User: The target is an HPr family phosphocarrier protein from Aquibacillus.

Target sequence: MYIKEIRVNRFLNAQDIAALTNLASKYVSDITLESKHYKINVKSMLGLLSLVLDKGTEVSIIAKGDDDREAMLAISAFLEEES

Starting nanobody, numbered sequentially along the chain: QVQLVESGGGLAKPGGSLRLSCVATGTLDRIIAMGWYRQAPGKDRELVAEIYSNGDLLYADSVKGRFTISRDDAKNAVYLQMSDLKSEDTAVYYCNIINVDYSGPLAGVYDYWGQGTRVTVSS

This is the structural model for those sequences.
């Protein structure tokens, strides 16, 4: 299991959320975004669309599964990429 | 249309070195990862090395300290320097690029794969 605290470094419109969901779906691991206010599965587009996930937001990424390290690196790279 | 062209494979002796190259042609707006996978006969494709857009690197345990991944953003190229080659490194090596595409029929993340380059390490 991998846990990483990151700061979102990009703006996320609906197309970005679709791209994040598609990226997460490449991996078999369970991937969760967590803050004080929410806990959302990254593979759920509807869940992600319900979030306010703005540039500067601090979140915990929790990855658990056989490819959890790869999943963690991919999701963190996506969210930390400047837009 | 995106095309990946691998080169640099071939025959090596144990302890030898090879350098694989992969160059992408076509439109790649937002590459988030570039990497190398390999597949030995009768086995599943496995990750060898990957470099992420944020600079993070990932190596399979079996190649750590022997292989080095690098990239050239101006050429949309990724390289794998293989050193201290062993017979278990014998496989077809595939280049992989993960790109985010907002302009296609659906917004999404797309994997692109090369046709593969064979590496043979003969004892």

Model: Every structure and effect described here comes from computation, not measurement.

User: What does D111N do to the nanobody?

Model: Predicted binding is reduced. Asp111, in CDR3, forms a salt bridge with the target's Lys26. Asparagine is similar in size but uncharged, so losing that attraction is a likely cause, although the design has no reliable pose to confirm it.

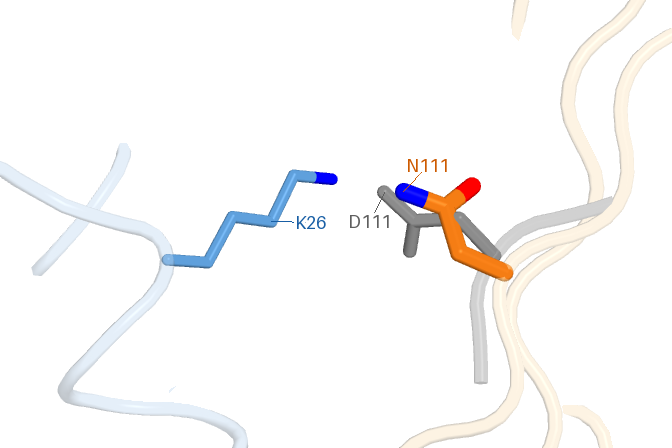
Close-up of D111N laid onto the parent's pose near Lys26, with the old side chain gray, the new one orange and target residues blue. The close-ups each come from a single predicted structure, whose polar contacts are dashed; the text goes by what most predictions agree on, which may be fewer bonds.

User: And I98L, also in CDR3?

Model: This replacement is predicted to be deleterious. Ile98 rests against the target's Lys26, and with leucine the placement of the binder becomes uncertain. The two are isomers, so the position of the branch may matter more than hydrophobicity alone.

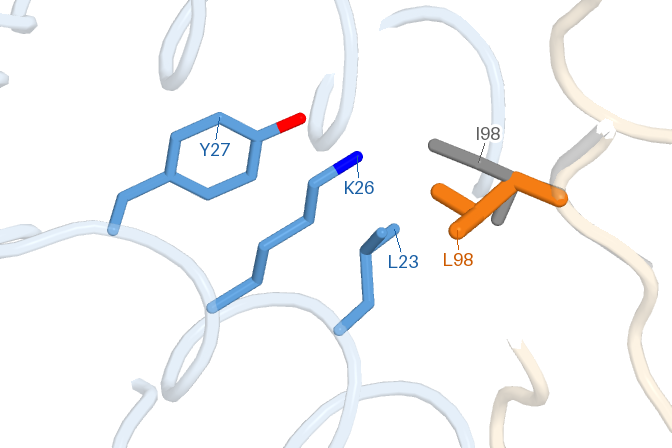
I98L overlaid on the parent's pose, with the target's Leu23, Lys26 and Tyr27.

User: What happens with Y52M in CDR2?

Model: The design is predicted to bind more weakly. Tyr52 lies against Leu73 and Ala74 on a target helix. Flexible methionine may cover that patch less well than a flat ring, but no dependable pose emerges.

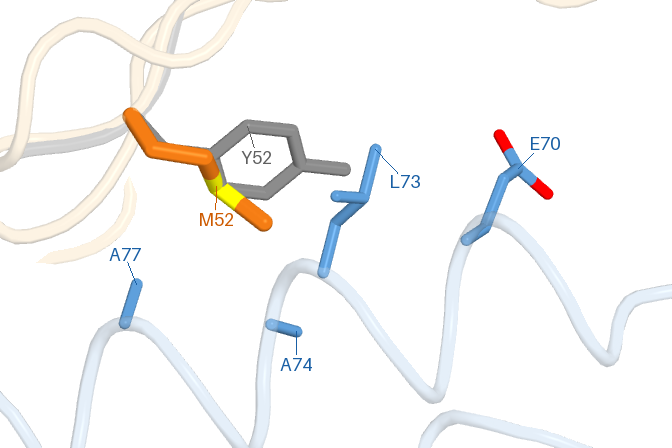
Y52M on the parent's pose, beside the target's Glu70, Leu73, Ala74 and Ala77.

User: How about Y52F?

Model: It gives a predicted loss, with no settled pose. Phenylalanine keeps the ring and drops only the hydroxyl, so a ring alone seems insufficient. Tyr52's packing on the target's Leu73 and Ala74 doesn't explain why the hydroxyl would matter.

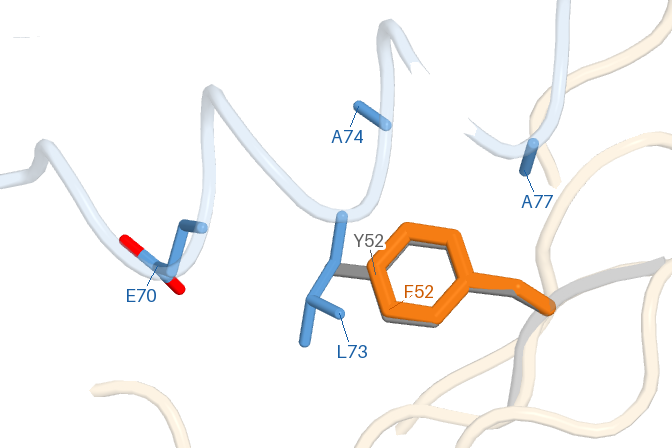
Y52F superimposed on the parent's pose, with the target's Glu70, Leu73, Ala74 and Ala77.

User: And Y52W?

Model: Predicted binding is reduced, and the binder's position is again unclear. Tryptophan is bulkier and lacks the hydroxyl too. With all three alternatives falling short, the patch at the target's Leu73 and Ala74 appears to suit tyrosine's particular shape and polarity.

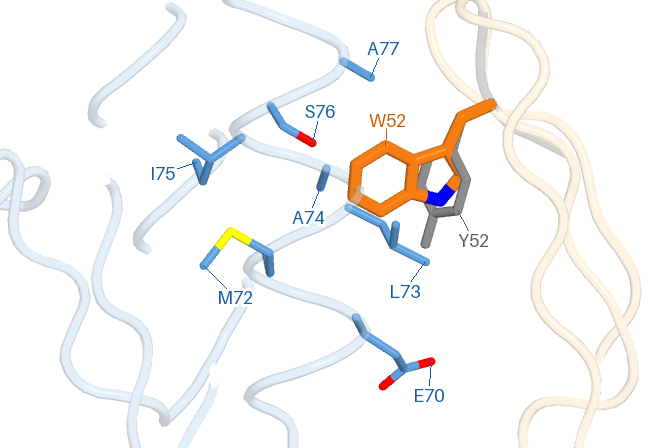
Y52W laid onto the parent's pose, near target residues including Leu73, Ala74 and Ala77.

User: What does L58D do?

Model: It is predicted to be deleterious. Leu58, in CDR2, packs against the target's Arg69, Glu70 and Leu73. Aspartate offers less nonpolar surface and would bring a negative charge near Glu70. Either could hurt, though there is no trustworthy pose to check.

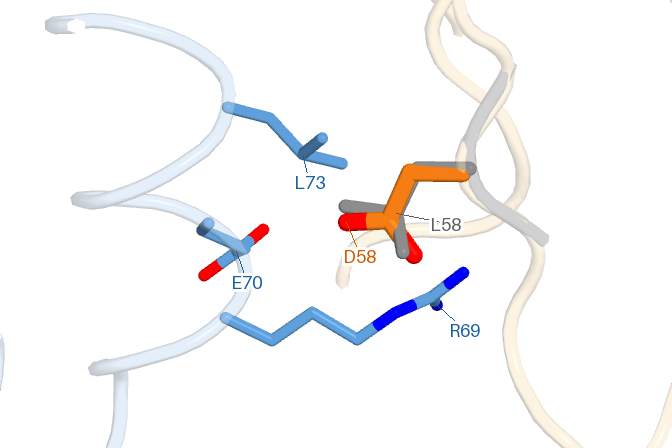
L58D overlaid on the parent's pose, with the target's Arg69, Glu70 and Leu73.

User: What about V100I in CDR3?

Model: Predicted binding is improved, and this design becomes the parent. Like valine, Ile100 packs on the target's Phe78, and its extra carbon may fill the space better. Nearby, the binder's Ala107 gains contact with the target's Ala19 and Val109 gains a backbone hydrogen bond to Asn22, while Tyr102 stops packing on Asp16. The loop seems to settle a little differently.

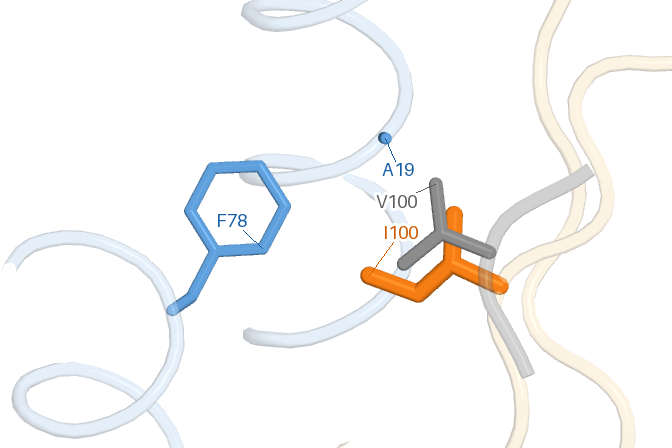
Close-up of V100I with the target's Ala19 and Phe78.

User: What is the effect of V109T on that parent?

Model: A large predicted loss. Val109, in CDR3, sits against the target's Asn22, Leu23 and Lys26, besides making its backbone hydrogen bond. Threonine has nearly the same shape but trades a methyl for a hydroxyl. No reliable pose remains, which suggests that this spot needs a nonpolar side chain.

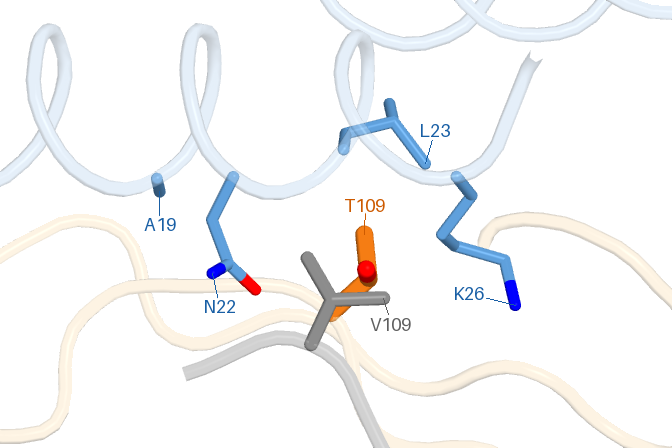
V109T on the parent's pose, with the target's Ala19, Asn22, Leu23 and Lys26.

User: How do L57I and G104R fare together?

Model: The design is predicted to bind more tightly, so both replacements pass into the parent. In CDR2, Leu57 only grazes the target's Arg69 and Leu73, and Ile57 makes no consistent contact. In CDR3, Gly104 has no steady partner, whereas Arg104 forms a backbone hydrogen bond with the target's Gln15. The binder's Ile32 also gains packing on Ala74, while Val109 loses it on Lys26. Since the replacements come together, neither can take the credit alone.

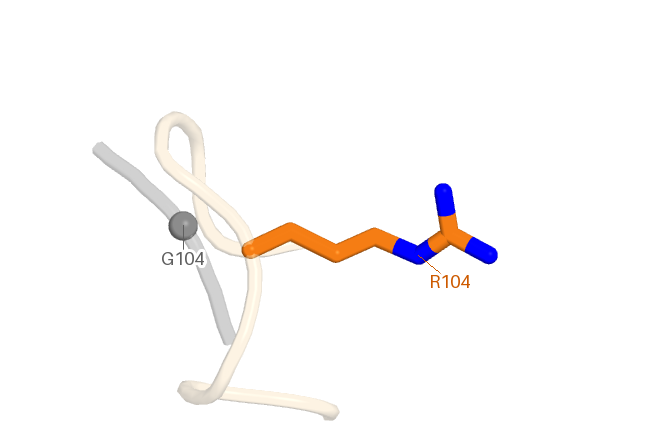
Close-up of G104R, with no target residue near enough to be drawn.

User: What happens with L58A?

Model: Predicted binding is sharply reduced. Leucine packs on the target's Arg69, Glu70 and Leu73, while alanine just brushes Arg69 and Leu73. The binder's Ile32, Ile98 and Ile100 also lose their contacts with Ala74, Lys26 and Ala19, respectively. Ile57 gains a backbone hydrogen bond to Arg69 and Val109 regains Lys26, but these don't compensate. Leu58's bulk probably helps seat the whole binder.

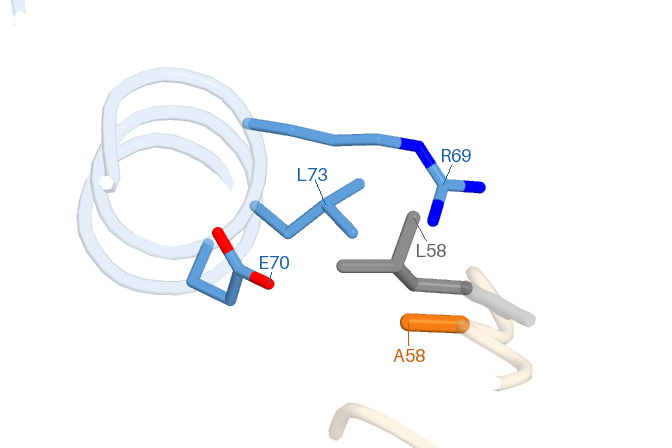
Close-up of L58A with the target's Arg69, Glu70 and Leu73.

User: And Y102N in CDR3?

Model: It is predicted to be about neutral, and the parent keeps tyrosine. Tyr102 packs on the target's Gln15 and Ala19, with a hydrogen bond to Asp16 and a backbone one to Gln15. Asparagine retains only the packing on Gln15. The binder's Arg30 also stops packing on Glu81, and Ile100 on Ala19. The contacts don't explain why so much can go at so little cost.

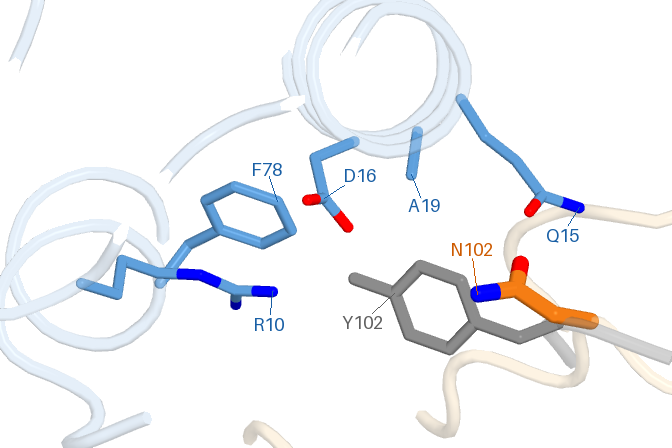
Close-up of Y102N with the target's Arg10, Gln15, Asp16, Ala19 and Phe78.

User: What about I32N combined with Y52F?

Model: The pair is predicted to be strongly deleterious, and leaves no dependable pose. Ile32, in CDR1, lies on a hydrophobic patch formed by the target's Leu23, Ala74 and Phe78, where polar asparagine is plausibly a poor match. However, Y52F alone gives a predicted loss on the starting design, so I32N's share can't be separated out.

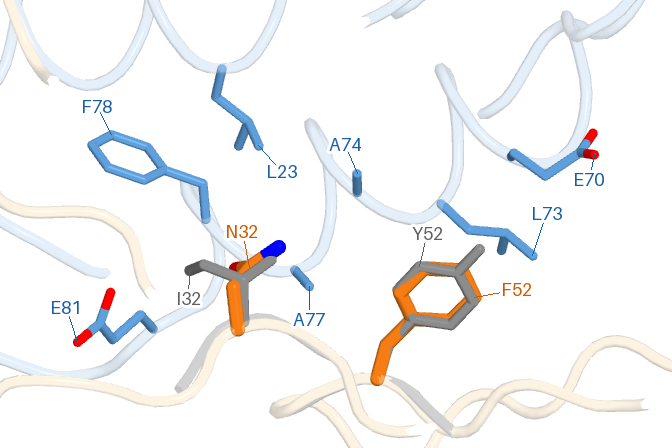
Y52F and I32N laid onto the parent's pose, near target residues including Leu23, Leu73, Ala74 and Phe78.

User: What does P105D do?

Model: The design is predicted to bind more weakly. Pro105, in CDR3, only skims the target's Gln15, and aspartate has no lasting contact. The binder's Tyr102 loses its backbone hydrogen bond to Gln15, so proline's rigidity may help shape the loop. That bond is also lost in the neutral Y102N design, so it is unlikely to be the whole explanation.

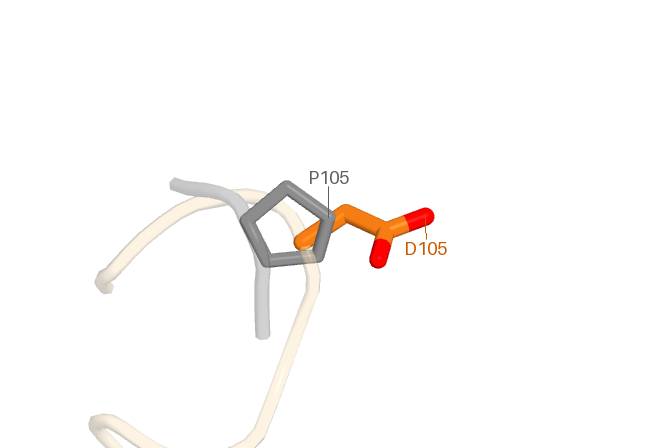
Close-up of P105D, with no target residue within drawing range.

User: And L58G?

Model: Predicted binding is greatly reduced, and the pose is uncertain. Glycine removes the side chain that meets the target's Arg69, Glu70 and Leu73, and it loosens the backbone. As with alanine, the likely problem is lost packing.

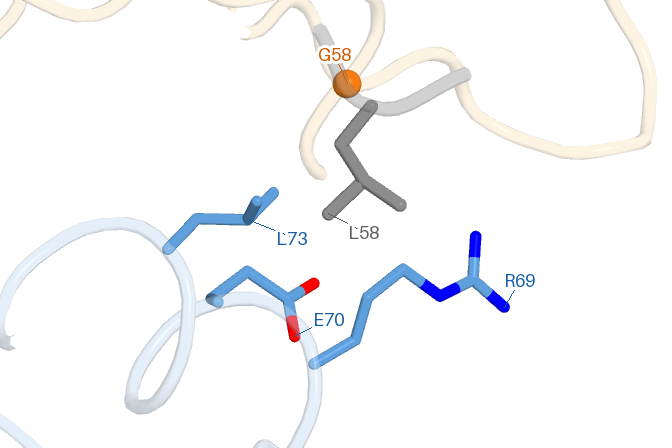
Close-up of L58G with the target's Arg69, Glu70 and Leu73.

User: How does I100L compare with the parent?

Model: It is predicted to bind much more weakly. Ile100 fits against the target's Ala19 and Phe78, while leucine yields no convincing pose. Isoleucine and valine both branch next to the backbone, and leucine branches one carbon further out, which may not suit this space.

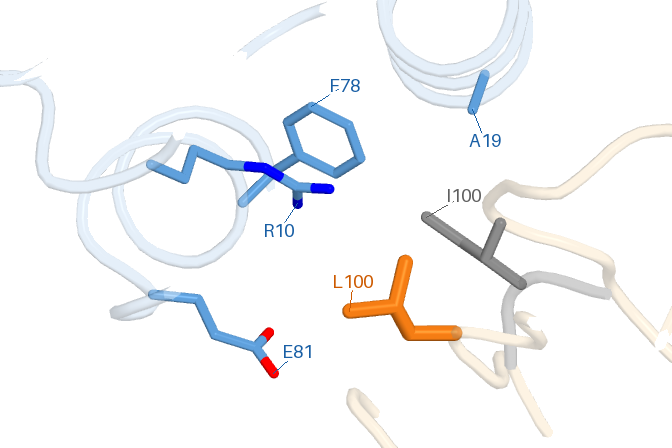
Close-up of I100L with the target's Arg10, Ala19, Phe78 and Glu81.

User: What about L58H?

Model: The result is a predicted loss. Histidine reaches the same target residues as leucine, Arg69, Glu70 and Leu73, but the binder's Arg30 no longer packs on Glu81, and Arg104 loses its backbone hydrogen bond to Gln15. Bulk may be why it costs less than alanine or glycine, while its flat, polar ring probably fits less well than leucine.

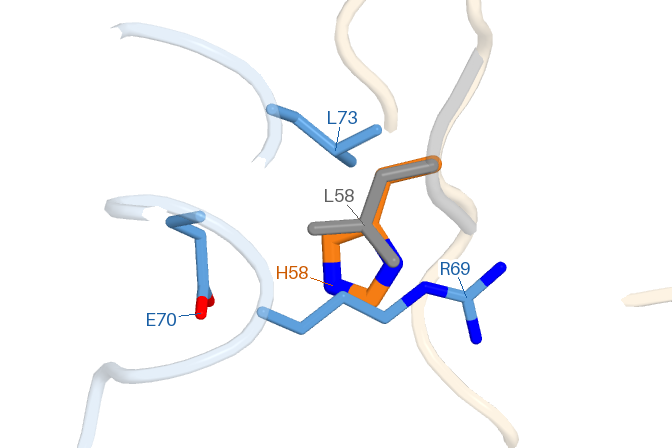
Close-up of L58H with the target's Arg69, Glu70 and Leu73.

User: What does G108E do in CDR3?

Model: It is predicted to be beneficial and is carried into the parent. Both glycine and glutamate make only glancing contact with the target's Asn22, so the contacts don't account for the gain. Replacing glycine might steady the loop, but that is conjecture.

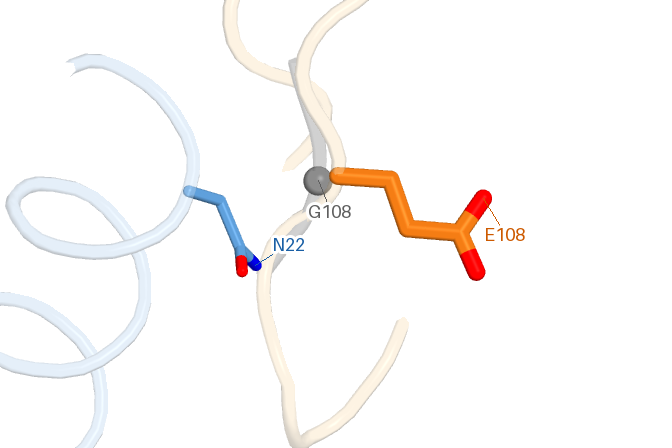
Close-up of G108E with the target's Asn22.

User: And I100A?

Model: Predicted binding is reduced, so isoleucine stays. Alanine loses the target's Phe78 and hardly reaches Ala19, although the binder's Tyr102 regains packing on Asp16. It probably leaves a gap where isoleucine fills the space.

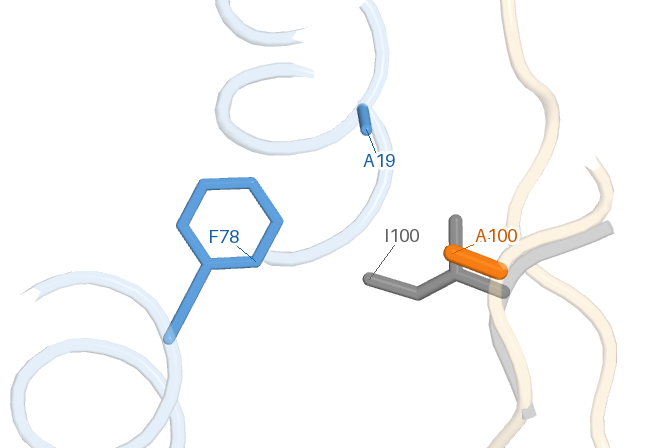
Close-up of I100A with the target's Ala19 and Phe78.

User: Which design is best overall?

Model: The one carrying L57I, V100I, G104R and G108E. Its predicted binding is greatly improved over the start, and its interface is modelled with confidence.

Final sequence: QVQLVESGGGLAKPGGSLRLSCVATGTLDRIIAMGWYRQAPGKDRELVAEIYSNGDILYADSVKGRFTISRDDAKNAVYLQMSDLKSEDTAVYYCNIINIDYSRPLAEVYDYWGQGTRVTVSS

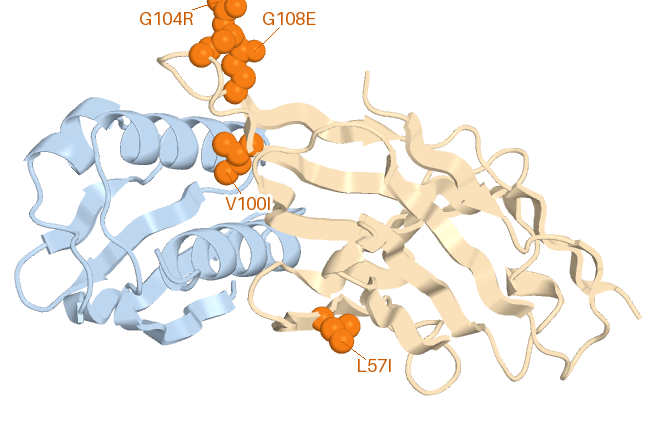
The whole final complex, with the target pale blue, the binder pale orange and the side chains that differ from the start as orange spheres.

User: What does this target want from a binder?

Model: The predictions favor closely fitted, mostly nonpolar side chains against two target helices. On one, the binder's Leu58 meets Arg69, Glu70 and Leu73, and Tyr52 covers Leu73 and Ala74. On the other, Val109 meets Asn22 and Leu23, and Ile98 meets Lys26. Ile100 spans the two at Ala19 and Phe78, as does Ile32 at Leu23, Ala74 and Phe78, though Ile32 is never changed alone.

Around that core, the predictions favor a negative charge at binder position 111 to pair with the target's Lys26, and proline over aspartate at 105. They also favor Glu108 and the combination of Ile57 with Arg104, for less clear reasons. Position 102 tolerates asparagine.

The replacements to avoid, on these predictions, are small or polar residues at 58, threonine at 109, alanine at 100, leucine for isoleucine at 98 or 100, and methionine, phenylalanine or tryptophan at 52. Even very similar side chains can bring a predicted loss here, so shape appears to count as much as chemical class.